# Editing a minibinder against a Rhizobium meliloti flavin reductase family protein

The starting design is a 77-residue helical minibinder that sits against strands and neighboring loops of its target, a flavin reductase family protein from Rhizobium meliloti.

Target sequence: MDAVFNTTPTAIDKETLRSTFAVVPGPVSIITLGNRTERYGATAGSLISLSLEPPLIGFAMKRGSGLLMRLSLGTRFGVSVLAAGQEEAARDFAESERDRFERTPWCEESGVPRIDDALAWFACDVVARHEAGDHEIVVGLVTIAERSLRQALLFAERRFHAFSSHPANKDQSQ

Starting design: MEFESPEEAGRYLVEHLGQPVEERRRAYAEALAWLFANGNDDFAAAFRGQSTDEMRQFLEVLRRDFTPEELRELAQR

Computed backbone of the complex, before any changes:
Amino acid sequence: MDAVFNTTPTAIDKETLRSTFAVVPGPVSIITLGNRTERYGATAGSLISLSLEPPLIGFAMKRGSGLLMRLSLGTRFGVSVLAAGQEEAARDFAESERDRFERTPWCEESGVPRIDDALAWFACDVVARHEAGDHEIVVGLVTIAERSLRQALLFAERRFHAFSSHPANKDQSQ
Amino acid sequence: MEFESPEEAGRYLVEHLGQPVEERRRAYAEALAWLFANGNDDFAAAFRGQSTDEMRQFLEVLRRDFTPEELRELAQR
């Protein structure tokens, strides 16, 4: 009789993975596309800098999302990196793909929606999409980048946080 | 239409930037279909050796000449 206690690699369970990653602080962004008549947006927590030459940024989006289905090659999209105080916008754009722009001030910039008063803005065109398990990584060529002096919004431990400088930096003279 | 590499297809796309719109659309549709059929939906790879300005011009033309639906149809071939 064969042994019933074969050793197999222990697969990480999804809750352990989720709860462990939840402590990693990250930026909060809203990805936007479309125009005043037909507009879409979704919250993303995965914005990354990829390249300076060519100027590329990326983010991950779950496969099957309506926003991802609209991010075909060459599509223009906007990235509004949220500031502290924009937690309601982050929640509204995370819940569904319906028009969430009624409660969040925005304007049209470079042909796509831009969330008012954000920390940073990127206008992009899709140059690649790469499968990564249950997500795709979307790569955008940056055509406009702007920043403000606002305090960054972070997400960690299932809560929003405002970015604050390390106390050691407060001794900076001059 | 057959290319030896994604990079060759990218050069072909750049060479057609200045063509009349109907000729450019046809050339682009052929090169894009080839890229998608050969698993090359990474334009950074196709434009290796081209300038960032050429890549930007290509993307502007692509957006002007094709609807999102047309691009999805080419990708599904």

Binder F43, in helix 3, rests against target L73 and V127 and forms a backbone hydrogen bond with the latter. Helix 4 runs across the site, from binder T52 beside target E53 and P55 to binder R63, which forms a salt bridge with target D125.

All structures and effects on binding are computational estimates that no experiment has tested. Each variant is compared with the parent, the best design up to that point. Edits and unlabeled residues belong to the binder.

## R56M/L59H

R56M/L59H ranks worse. In the parent's helix 4, R56 lies against target T143, and L59 against target D125, V127 and L141. The variant cannot be placed reliably. A polar histidine may suit this largely nonpolar patch poorly, though R56M could also contribute.

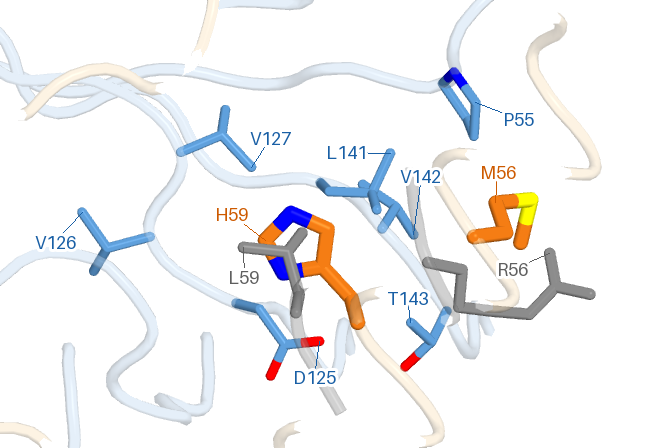
L59H and R56M near target V127, L141 and T143, with old side chains gray, new ones orange and target residues blue. Each close-up shows one of several predicted models, with close polar atoms joined by dashes; the text follows the consensus of the predictions, so the two can differ.

## D42V/F43A/L62N

This variant ranks worse than the parent. Loop residue D42 meets target A128 and H130, while L62 in helix 4 grazes target L73 and G74. No dependable binding mode emerges, plausibly because alanine vacates the space F43 fills beside target L73 and V127.

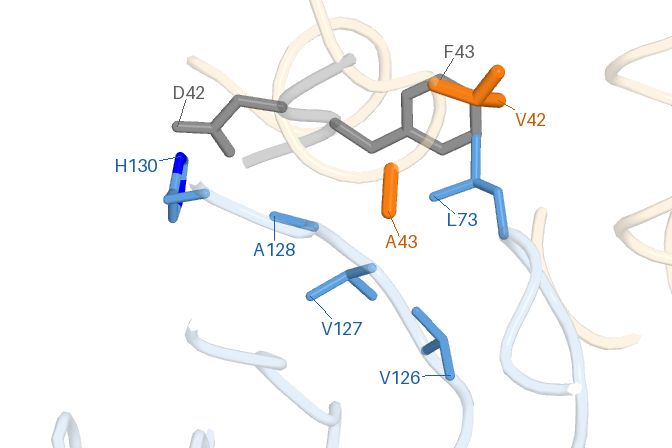
D42V and F43A, overlaid on the parent's pose, near target L73, V127 and H130.

## F36M/M55Q

With F36M/M55Q, the design ranks far worse. F36 in helix 2 contacts target L73, and M55 in helix 4 contacts target L141. The variant's placement is uncertain. Removing the ring or bringing a polar amide up to a leucine could each be costly.

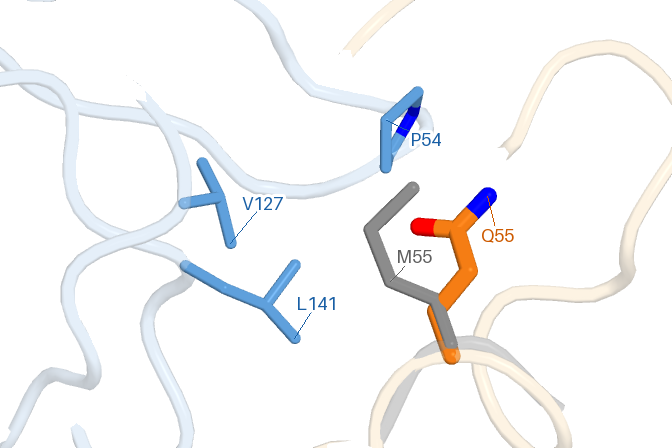
M55Q, overlaid on the parent's pose, near target P54, V127 and L141.

## R56P/L71M

R56P/L71M ranks worse. The edits replace the arginine against target T143 and a helix 5 leucine that skims target S72 and L73. Modeling gives no trustworthy complex, perhaps because proline distorts helix 4 as well as removing the long side chain.

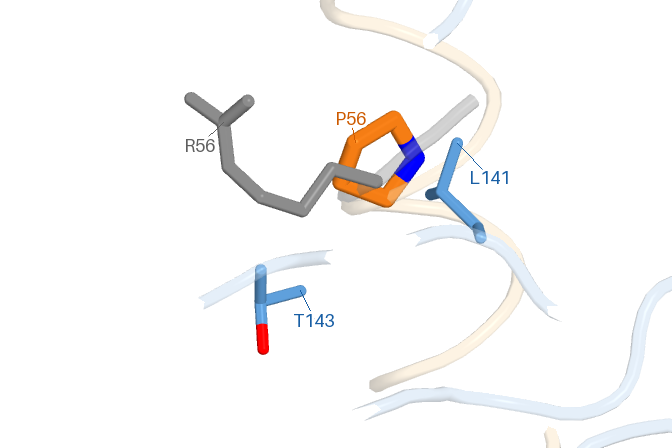
R56P near target L141 and T143.

## D41Y/D42S/R63K

These edits rank worse together. Loop residue D41 only brushes the target, but D42 reaches target H130, and R63 bonds to both target D125 and the backbone of target G74. The new arrangement is unresolved. Lysine keeps the charge but may not reproduce arginine's spread of hydrogen bonds.

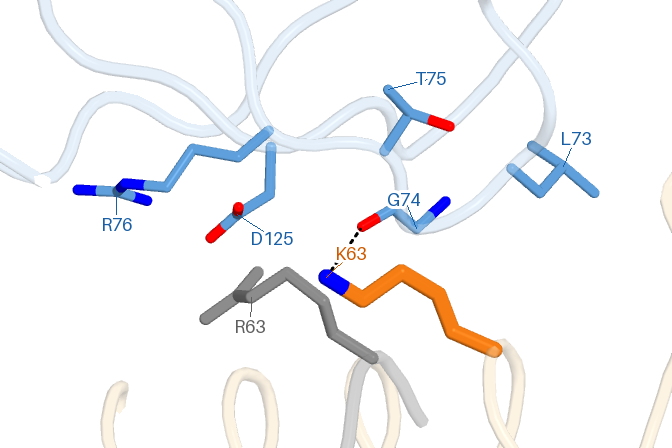
R63K near target G74, R76 and D125.

## F36Y/D41T/V61A

F36Y/D41T/V61A ranks better and becomes the parent. Where D41 made glancing contact, T41 hydrogen-bonds to the backbone of target R129, including through its own backbone. Y36 stays against target L73, position 61 has no persistent contact before or after, and T52 loses its packing with target P55. The new bonds may explain the gain, although no edit is isolated.

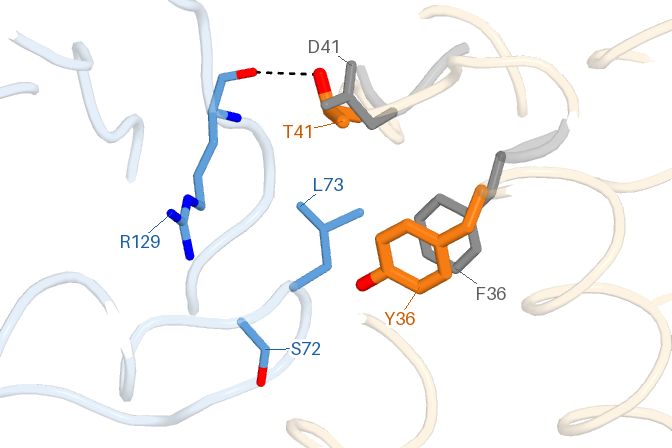
D41T and F36Y near target L73 and R129.

## F43Y/R63Y/P68T

The combination ranks far worse, and its position on the target is unclear. R63Y removes the charge that pairs with target D125, while F43Y adds a hydroxyl beside nonpolar target L73 and V127. Either seems a likelier cause than replacing P68, which only grazes target S72 from helix 5.

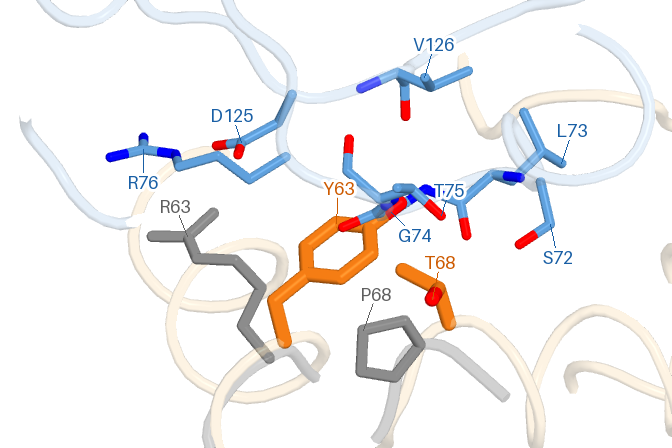
R63Y and P68T, overlaid on the parent's pose, near target S72, R76 and D125.

## Y36L/T41E/L59W

Y36L/T41E/L59W ranks far worse. It replaces the ring beside target L73, the threonine bonded to target R129 and the leucine against target D125. No credible complex results, and one possibility is that tryptophan is too bulky for position 59.

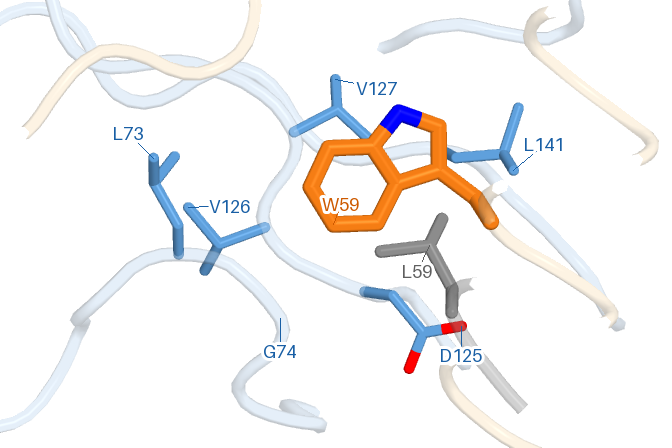
L59W near target D125, V127 and L141.

## D42G/F43M/A44S

This variant ranks worse. M43 preserves phenylalanine's contacts with target L73 and V127, including the backbone bond. S44 touches target V127 as lightly as alanine did, and T52 regains target P55. G42, however, only skims target A128 and H130, so the missing aspartate side chain or a more flexible loop may be responsible.

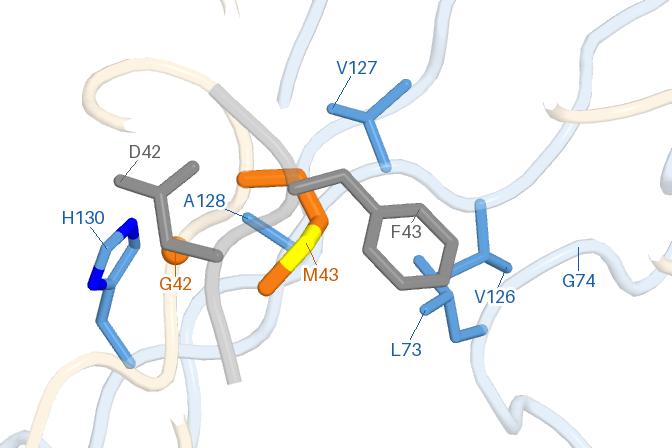
F43M and D42G near target L73, V127, A128 and H130.

## F43H/L62N

F43H/L62N ranks far worse and leaves the binding mode undetermined. Both edits put polar groups where hydrophobic side chains faced target L73. Histidine keeps a ring at 43, but is probably a poor partner for that leucine and target V127.

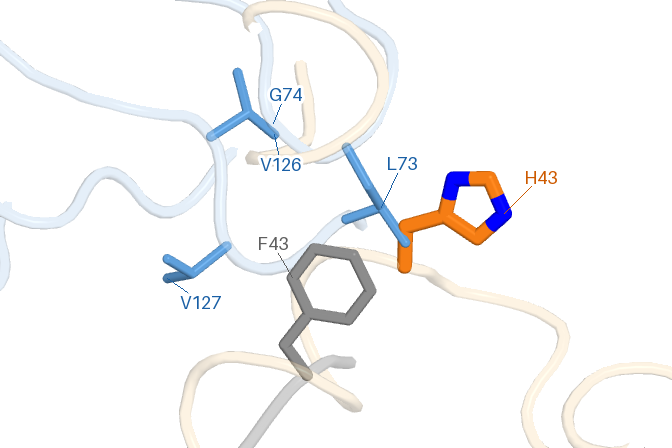
F43H, overlaid on the parent's pose, near target L73 and V127.

## L62R/R63K

With L62R/R63K, the design ranks far worse and cannot be positioned with confidence. The edits add a charge near target L73 and change the residue paired with target D125. Repulsion from nearby target R76, or a poorer salt bridge, might contribute.

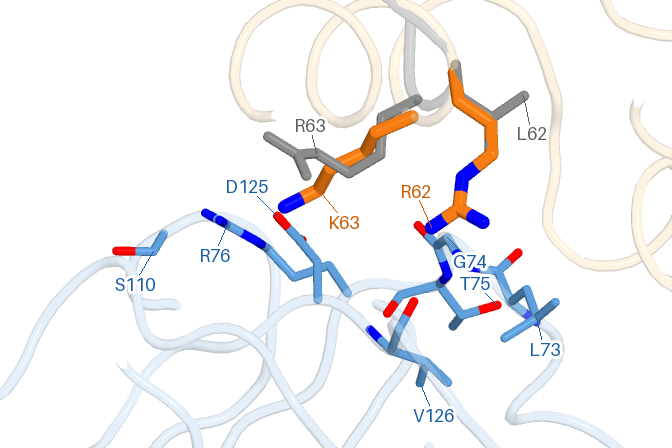
R63K and L62R, overlaid on the parent's pose, near target L73, R76 and D125.

## F43M/L71I

F43M/L71I ranks better, and both edits are carried forward. M43 again keeps the contacts with target L73 and V127, while I71 settles against target S72, which leucine only brushed. T52 gains packing with target P55, M55 with target P54, and L62 with target L73. Meanwhile, Y36 loosens from target L73, and T41 loses its backbone-to-backbone bond with target R129.

Closer seating of helices 4 and 5 may outweigh those losses. The result also suggests that methionine was not the main liability in D42G/F43M/A44S.

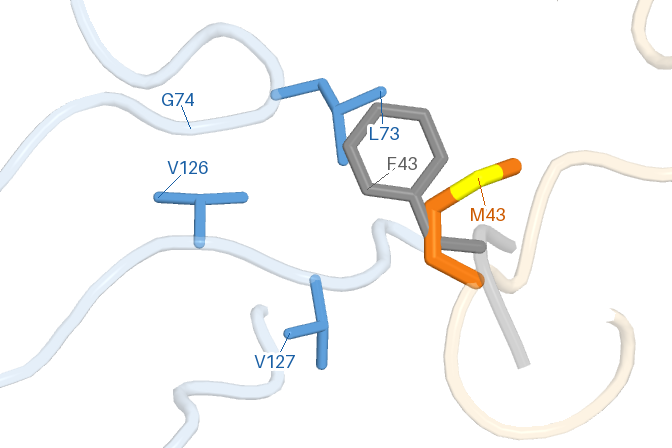
F43M near target L73 and V127.

## N40Q

N40Q alone ranks better, giving a new parent. Neither asparagine nor the longer glutamine makes lasting contact with the target from this loop position, so the contacts do not explain the gain.

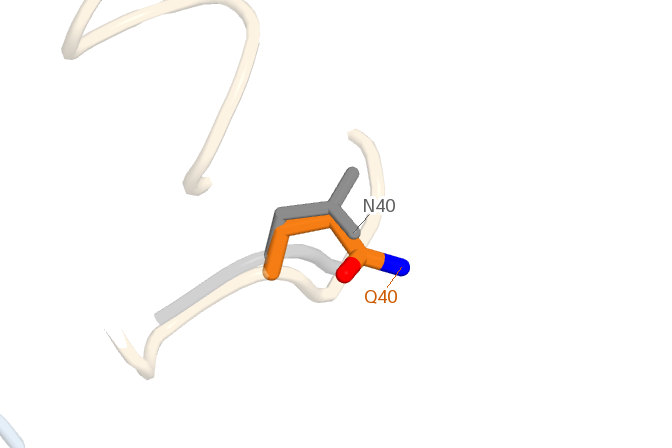
N40Q, with no target residue close enough to be drawn.

## A46V/T52V/D53E

This variant ranks better and is adopted. T52 hydrogen-bonded to target E53 and lay against target P55, whereas V52 gives up the bond and meets both target P54 and P55. Valine, similar in shape but nonpolar, plausibly suits the proline rings better. Binder positions 46 and 53 make no consistent target contact before or after, though indirect effects remain possible.

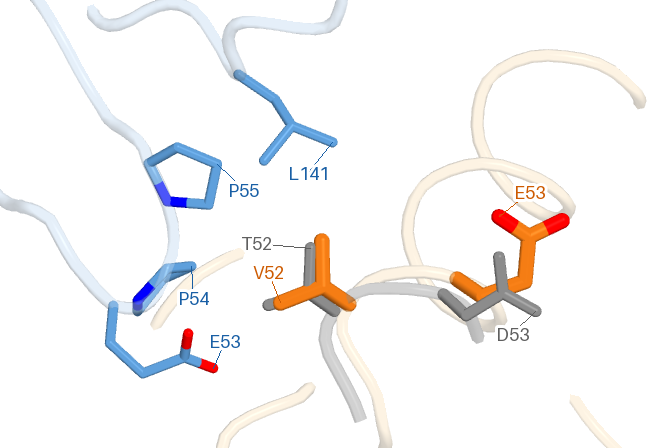
T52V and D53E near target E53, P54 and P55.

## Y36L/M55F/P68E

Y36L/M55F/P68E ranks far worse, with no reliable placement. In the parent, Y36 and P68 touch the target only lightly, while M55 fits against target P54 and L141. A rigid ring may crowd that spot, but Y36L also appeared in an earlier low-ranking variant and could share responsibility.

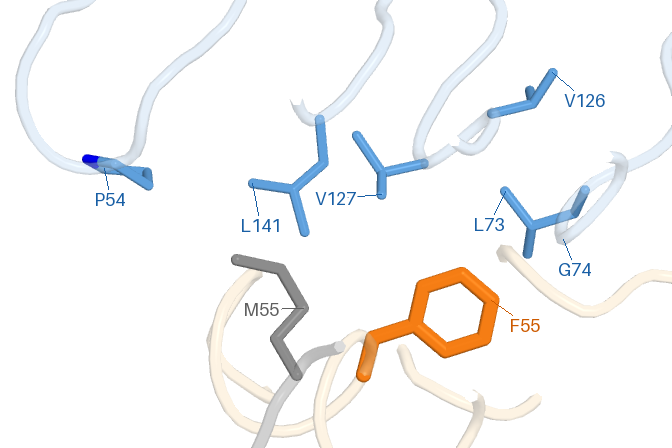
M55F near target P54 and L141.

## E2T/A45E

E2T/A45E ranks about the same, and the parent is retained. Neither position 2, near the N-terminus, nor position 45, in helix 3, engages the target steadily in either design, which is consistent with the neutral result.

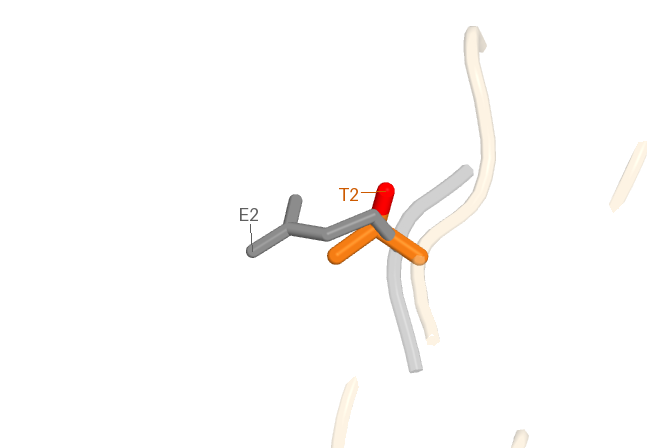
E2T, with no target residue close enough to be drawn.

## M43R

M43R by itself ranks far worse. Methionine lay against target L73 and V127, whereas arginine yields no convincing complex. Placing a charge against these hydrophobic residues is the likely cost, in keeping with the poor results of variants carrying histidine or tyrosine here.

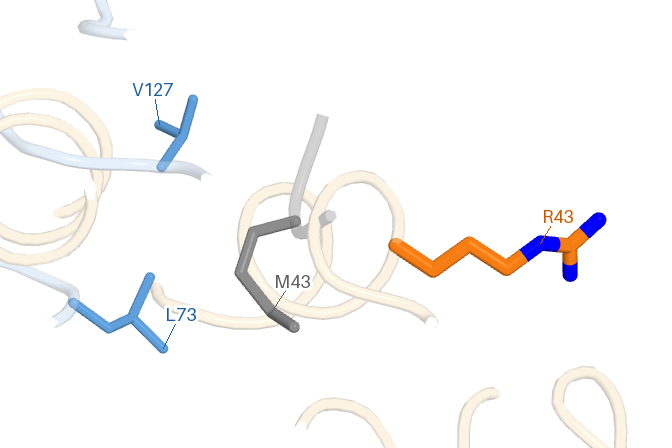
M43R, overlaid on the parent's pose, near target L73 and V127.

## The final design and what the target wants

The best design carries F36Y/N40Q/D41T/F43M/A46V/T52V/D53E/V61A/L71I. It ranks far better than the start, and its interface is predicted with confidence.

Final design: MEFESPEEAGRYLVEHLGQPVEERRRAYAEALAWLYANGQTDMAAVFRGQSVEEMRQFLEALRRDFTPEEIRELAQR

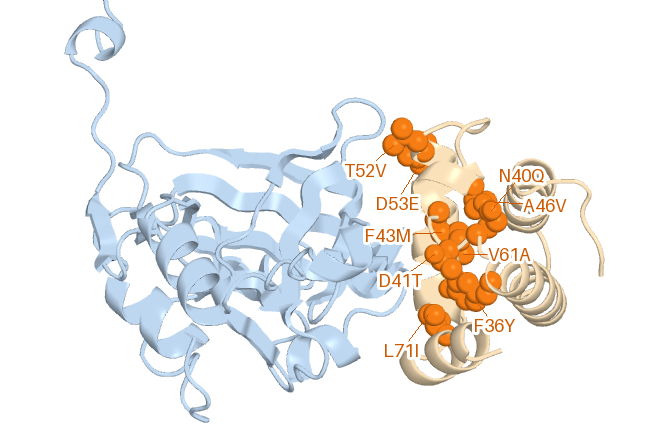
The final complex, with the target pale blue, the binder pale orange and side chains that differ from the start as orange spheres.

The predictions favor hydrophobic cover over target L73, V127 and L141. Position 43 takes methionine or phenylalanine and makes a backbone bond to target V127. L59 spans the patch, L62 and I71 flank target L73, and V52 and M55 meet the target's P54–P55 loop.

Polar residues secure the edges in the final model. D42 hydrogen-bonds to target H130, R63 to target D125 and the backbone of target G74, and R72 to the backbone of target M69. R56 lies along target L141 and T143. The higher-ranking designs also keep an aromatic residue at 36 and have threonine at 41, although neither is a main contact in the final interface.

The clearest thing to avoid is arginine at 43. Evidence from combined edits also argues against small or polar residues there, polar or bulky ones at 55 and 59, polar ones at 62, and replacing D42, R56 or R63.